Editing a minibinder against a DUF86 domain-containing protein

Our target was a DUF86 domain-containing protein, and the sequence shown may be just one domain of it. The site was a mostly helical surface, with hydrophobic side chains bordered by charged ones. Every structure and binding effect here came from computation, not from experiment.

The target sequence: MKRAIRIYVDDIIEYMGRATTYIEGLSFSEFSTDQKTSDAAIRCLEVIGEATKQIPEEVRARYPSIPWRAMAGMRDKIIHSYFTVDYEAVWLVIKEDIPELEPLLKQIRDSYADGNE

The starting binder, 71 residues long: MSEVEELLEEAREEVREYRERRRRARARGSSERPPGHGSAAWKALAILNMEDEASEELREEVEELIEELRQ

Predicted complex (target, then binder):
Amino acid sequence: MKRAIRIYVDDIIEYMGRATTYIEGLSFSEFSTDQKTSDAAIRCLEVIGEATKQIPEEVRARYPSIPWRAMAGMRDKIIHSYFTVDYEAVWLVIKEDIPELEPLLKQIRDSYADGNE
Amino acid sequence: MSEVEELLEEAREEVREYRERRRRARARGSSERPPGHGSAAWKALAILNMEDEASEELREEVEELIEELRQ
């Protein structure tokens, strides 16, 4: 059934919104030096990645402009300190990519409205 | 070609197109916001996140792409 797809798409949209809200009104310098905020934003991208992994290929094929592979590539960085977070890349994803992608995700969500198909 | 290399090639192309559009907008004297750079930033971030043992060369290439997106 397609109800699970709607749930994962809703999660993607919710966490795109959270990430946007968390950095709203900040400069990059403020973002990159505020560890609480930057950690919260990175966690949003990790949640988005987990939800994206659950989107079936047939759905992904309908929206080829969405970078499904890149979105799904975010991993939890819970334990290893070897990985250096590129705060600039995170910042650009939230400031530049998400505003263009969020409307597309809402179109997908609406195609799976409750009680349809 | 590996999944990482495919993402890198896609990101390079997107950055190239973005910078060309931005250059044209500046030549017109437009104050309009340029079109977004597609998904190049997300692709760059994913490459860094997917490769636990990314080579120094790969990391430098990705960091260069990110810097180009800033400009």

At the start, the binder's second helix set W42 among target M16, L45, I48, A70, M71, V93, I98 and L101. Its first helix formed salt bridges with target R69, and its third lay against target E88, A89 and L92. Each variant was compared with the parent sequence, meaning the best design up to that point.

Here was the takeaway for L7N/M50L: predicted binding deteriorated sharply. Binder L7, in the first helix, had only grazed target R69, and M50, in a loop, had grazed target G73. The variant could not be placed reliably, and such faint contacts did not explain why. We kept the parent sequence.

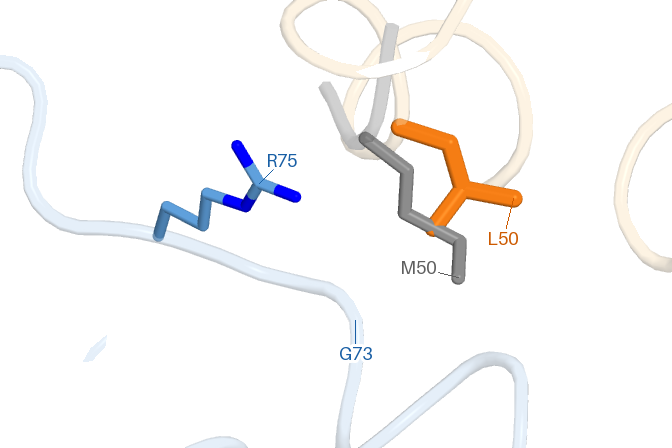
M50L overlaid on the earlier pose near target G73 and R75, with the old side chain gray, the new one orange and target residues blue. In every panel, a dashed line is a polar contact in that particular model; a bond that most other predictions lack is treated as absent in the text.

The binder with E3Y/G36I was a far weaker predicted hit than the parent sequence, and was dropped. Binder E3 had brushed target R69, while the backbone of loop residue G36 had hydrogen-bonded to target E100. No dependable pose emerged. Glycine allows backbone shapes that isoleucine resists, so the loop may have been strained, though E3Y could also have contributed.

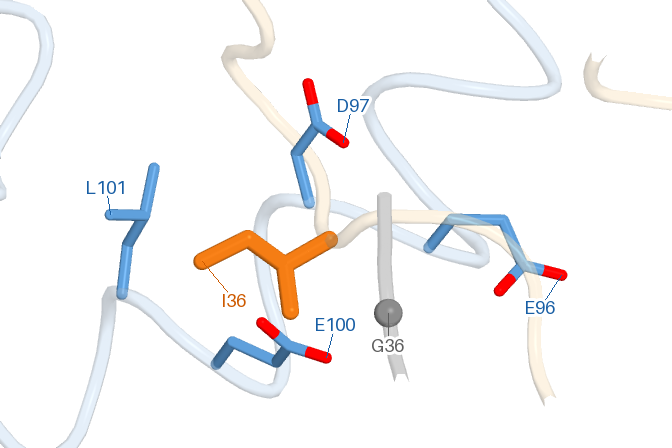
G36I overlaid on the earlier pose, with target E96, D97, E100 and L101.

Probably, N49L/R70M left the binder holding the target more tightly, by the prediction. At the end of the binder's second helix, N49 had touched target M74 and hydrogen-bonded to the backbone of R75; leucine instead lay against target M74 and I78. In the third helix, M70 gave up arginine's salt bridge with target E88, but stayed against E88 and L92 and reached F28 and W91. The bridge from binder E10 to target R69 also went. Added hydrophobic contact apparently outweighed the lost polar bonds, and this pair became part of the parent sequence.

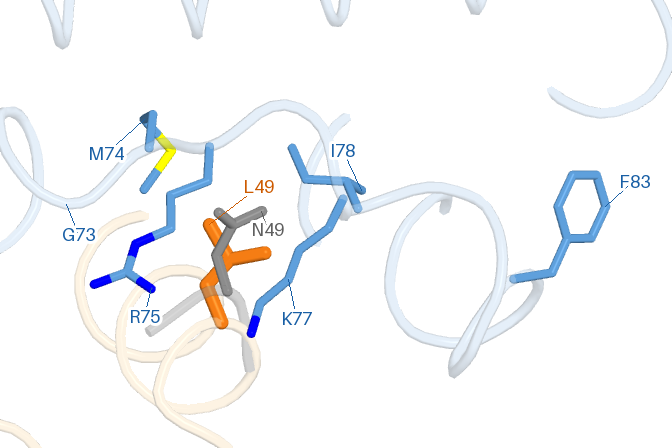
N49L with target G73, M74, R75, K77, I78 and F83.

R24A/E63R was about neutral for predicted binding. Binder position 24 had no lasting target contact either way. In the third helix, R63 made a new salt bridge with target D86, but exposed charge pairs compete with water, which may explain the lack of gain. The parent sequence stood.

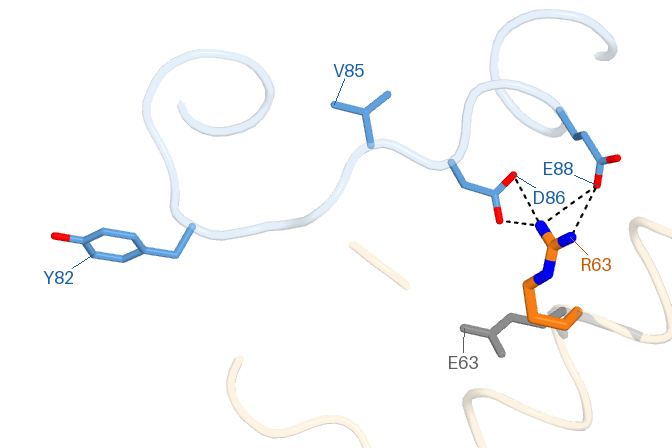
E63R with target Y82, V85, D86 and E88.

In the presence of S39R/A41V, modelled binding appeared greatly diminished. Binder S39, in the loop before the second helix, had rested on target P67. Binder A41 had sat against target L92 and V93, its backbone bonded to D97. The variant found no convincing pose and was discarded. Both edits added bulk close to W42, so crowding was a plausible cause.

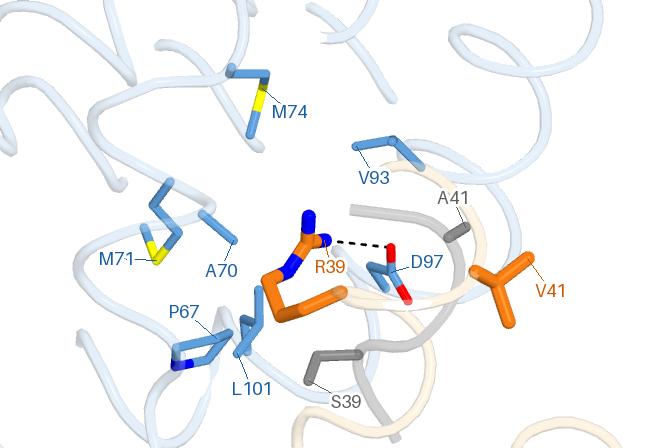
S39R and A41V with target P67, A70, M71, M74, V93, D97 and L101.

The takeaway for L7M/H37K was that computed binding fell steeply. Binder M7 leaned on target R69 and A70, which leucine had only skimmed. In the loop, K37 kept histidine's contact with target E96 and added a salt bridge. Those looked like gains, but the pose shifted, perhaps compromising the wider fit. Neither edit was kept.

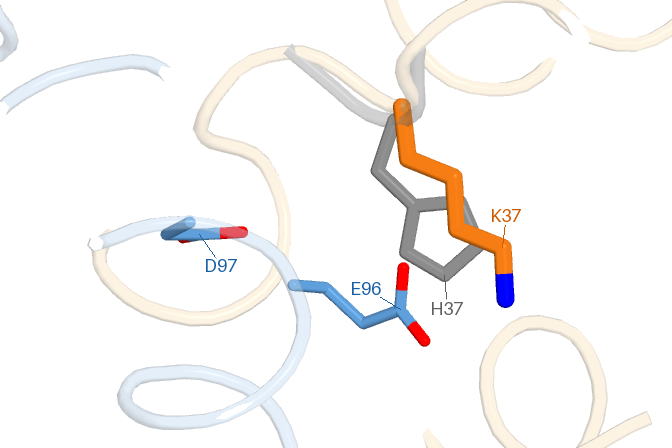
H37K with target E96 and D97.

With E51Q/L69V, the binder was a much weaker predicted hit than the parent sequence, which we retained. Binder E51, in a loop, had just reached target S81, and L69, in the third helix, had lain against target L92. The variant's placement was uncertain. Valine is shorter and less comfortable in a helix, so it may have unsettled that region, although the edits were not separated.

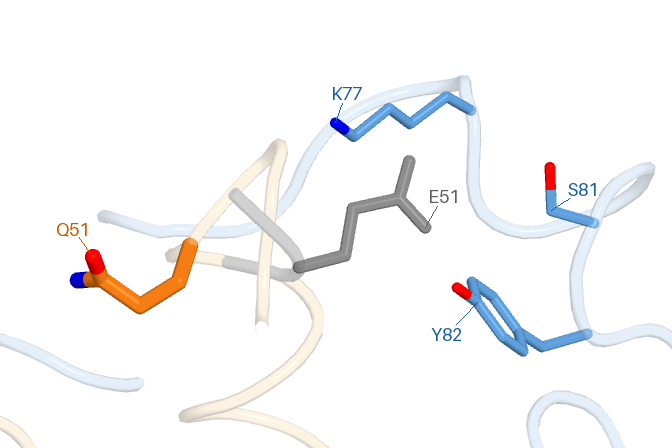
E51Q overlaid on the earlier pose, with target K77, S81 and Y82.

A11L/S39G/L58E/E63R probably left the binder gripping the target more tightly, according to the model, and all four edits were carried forward. Binder positions 11 and 58, both helical, made no sustained target contact before or after. G39 only brushed target P67 and D97, where serine had rested on P67, and R63 scarcely reached target D86. Binder E10 regained its bridge to target R69. These contacts explained little; glycine may have eased the loop's fit, or the distant edits may have steadied the fold.

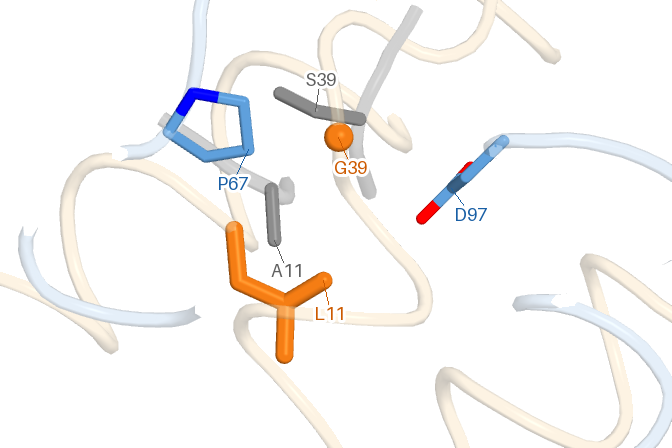
S39G and A11L, with target P67 and D97.

L7E/L49R was unfavorable for predicted binding, and was set aside. Binder E7 turned a glancing contact with target R69 into a salt bridge, and R49 kept leucine's contact with target M74 while adding R75. Binder R63 reached target V85, but binder W42 lost target M74, and binder L48 lost target D86. A positive charge at position 49 may have sat poorly near target R75 and K77.

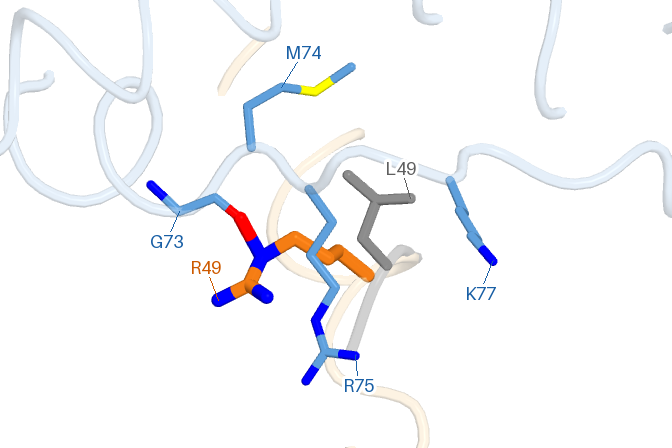
L49R with target G73, M74, R75 and K77.

With A40Q/L45A/I66L/E67R present, computed binding appeared severely reduced. Binder Q40 gained a backbone hydrogen bond to target D97, and E67R removed a like-charge pairing with target E88. Binder L66 traded target E88 for L92, while binder L69 and M70 lost contacts. In the second helix, L45 had covered target M74, A89 and V90, whereas alanine reached only M74. That uncovered hydrophobic patch was my main suspect. The parent sequence stayed.

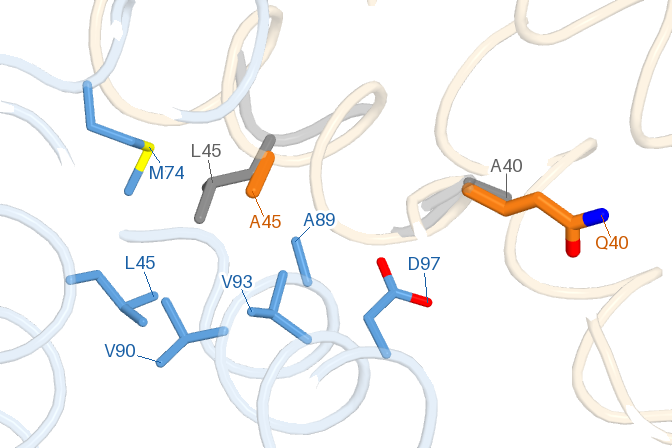
L45A and A40Q with target L45, M74, A89, V90, V93 and D97.

For E17R/I66L, the takeaway was that predicted binding improved, and this variant became the parent sequence. Binder position 17 stayed clear of the target. In the third helix, I66 had touched target E88 and A89; leucine touched A89 and L92, arguably better partners for a hydrocarbon side chain. Binder E3 gained a salt bridge with target K77, W42 reached target P67, and binder L45 reached target V93, though some other contacts lapsed. I66L had also been in the previous variant, so the accompanying edits evidently mattered, and I could not credit it alone.

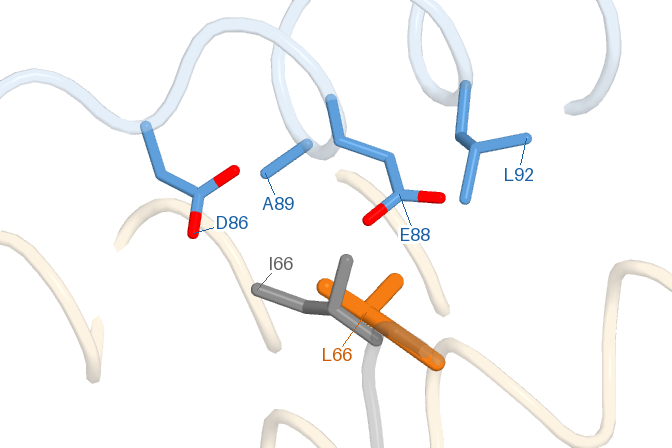
I66L with target D86, E88, A89 and L92.

The binder carrying L7F/L45M/L48I/L49F was a far poorer predicted hit than the parent sequence, and went no further. Binder F7 settled against target R69 and A70, M45 kept leucine's partners and added the target's own L45, and I48 stayed on target D86. Binder L49 had by then nestled against target K77, I78 and V85, with a backbone hydrogen bond to S81; phenylalanine touched only M74. Three other contacts vanished too: binder E3 and A46 with target K77, and binder W42 with target P67. The ring may have been too bulky for leucine's niche.

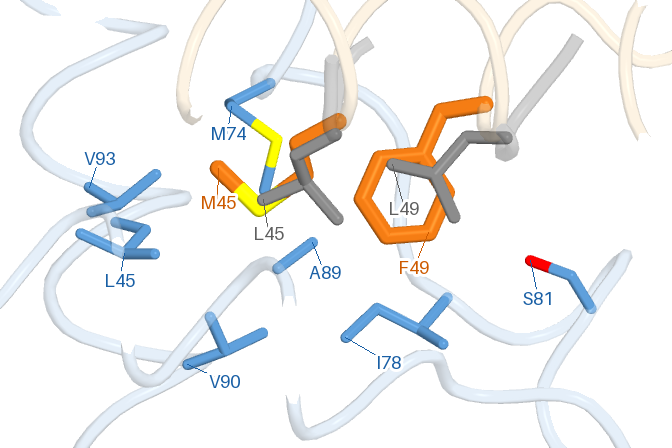
L45M and L49F with target L45, M74, I78, S81, A89, V90 and V93.

Most likely, G39S/L49N/L66I/M70R left the binder holding the target far less tightly in the model. These edits all restored starting residues. Binder S39 returned to target P67 and R70 bridged to target E88 again, but I66 made only faint contacts, and N49 merely skimmed target G73, M74 and R75. The same supporting contacts with target K77 and P67 disappeared. The restored salt bridge apparently could not replace hydrophobic packing, and we kept the parent sequence.

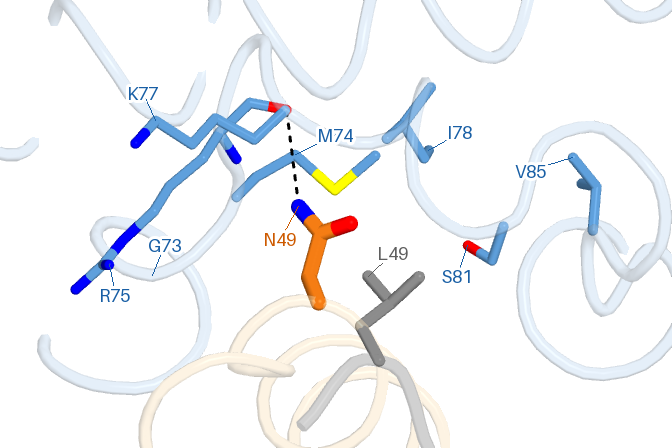
L49N with target G73, M74, R75, K77, I78, S81 and V85.

E3I/E6N/W42L/M70N was strongly unfavorable for computed binding, and was rejected. The binder's first helix lost its salt bridges with target K77 and R69, while N70 hydrogen-bonded to target E88. Binder L42 kept target M71, V93 and the backbone bond to D97, and picked up M74, but no longer reached M16, L45, I48, I98 or L101 deeper in the target. Underfilling that pocket probably cost a great deal, although the lost charges may have shared the blame.

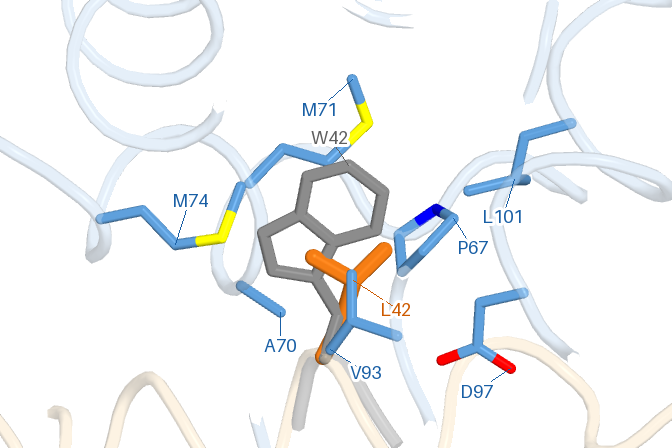
W42L with target P67, A70, M71, M74, V93, D97 and L101.

In the presence of G39S/L49N, predicted binding appeared much diminished, so the parent sequence remained. Binder S39 again rested on target P67, and N49 left target K77, I78, S81 and V85 for a glancing contact with M74. The supporting contacts with target K77 and P67 were lost again. These two reversions sufficed for a large drop even with binder L66 and M70 intact, plausibly because polar asparagine could not fill leucine's role.

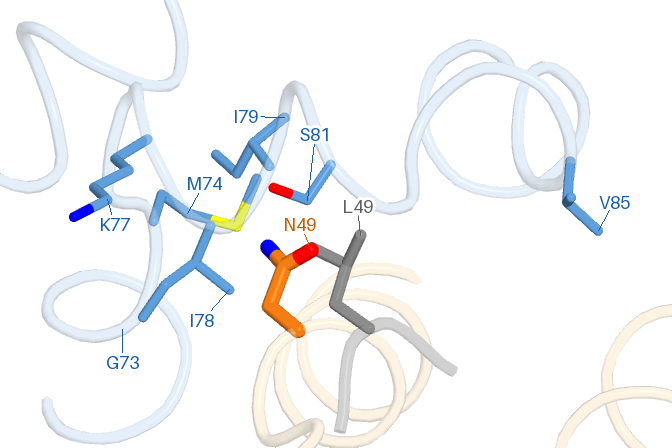
L49N with target G73, M74, K77, I78, I79, S81 and V85.

The takeaway for L49F/R63Q was that modelled binding deteriorated. Binder Q63 hydrogen-bonded to target D86, which arginine had hardly reached. Binder F49 lay against target M74 and F83, abandoning leucine's partners, and the same supporting contacts fell away. This again suggested that shape mattered at position 49, beyond being hydrophobic. We kept neither edit.

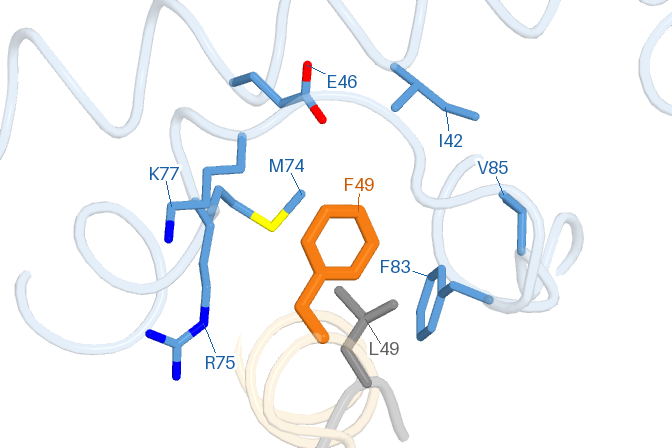
L49F with target I42, E46, M74, R75, K77, F83 and V85.

With L45I/L48Q, the binder was a much weaker predicted hit than the parent sequence, and was not adopted. Binder I45 held target M74, A89 and V90 but lost V93. Binder Q48 stayed against target D86 and added a hydrogen bond, and R63 bridged to target E88, yet the supporting contacts with target K77 and P67 went once more. Isoleucine branches closer to the backbone, which may have changed how the second helix sat.

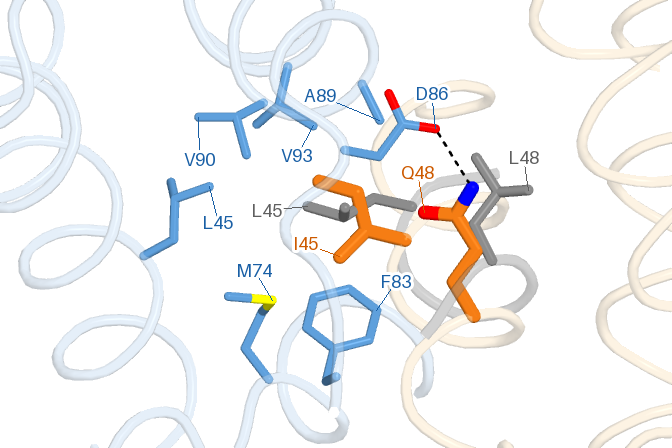
L45I and L48Q with target L45, M74, F83, D86, A89, V90 and V93.

The best design overall was therefore the one made by E17R/I66L, carrying A11L/E17R/S39G/N49L/L58E/E63R/I66L/R70M relative to the start. It was predicted to bind far better than the starting binder, with a confidently modelled interface.

Its sequence: MSEVEELLEELREEVRRYRERRRRARARGSSERPPGHGGAAWKALAILLMEDEASEEEREEVRELLEELMQ

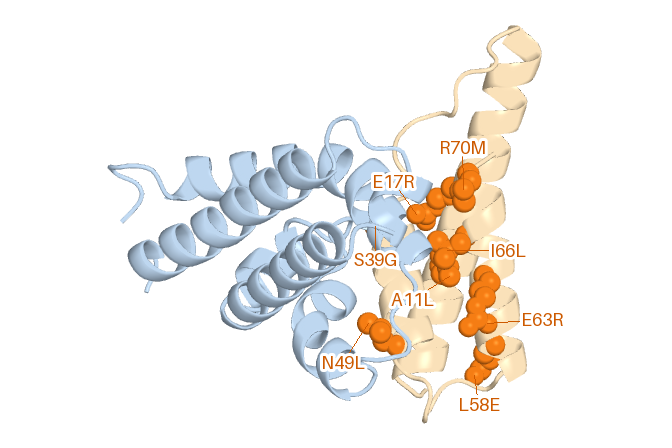
The whole final complex, with the target pale blue, the binder pale orange and side chains that differ from the start as orange spheres.

So what did this target want? With the caution that edits always came in groups, the predictions favored a hydrophobic second helix: tryptophan at binder position 42 to fill the deep pocket, leucine at 45 over target M74, A89, V90 and V93, leucine at 48 by target D86, and leucine at 49 against target K77, I78 and V85. They favored small residues nearby, with glycine at binder 36 and 39 and alanine at 41, and nonpolar L66 and M70 against target L92. At the rim, the favored design had binder E3 and E6 facing target K77 and R69.

The predictions disfavored variants that shrank binder 42, reshaped 45, put a polar, charged or aromatic side chain at 49, or added bulk around the loop. Extra salt bridges and hydrogen bonds at the edge did not reliably help; what the predictions favored most consistently was a close hydrophobic fit.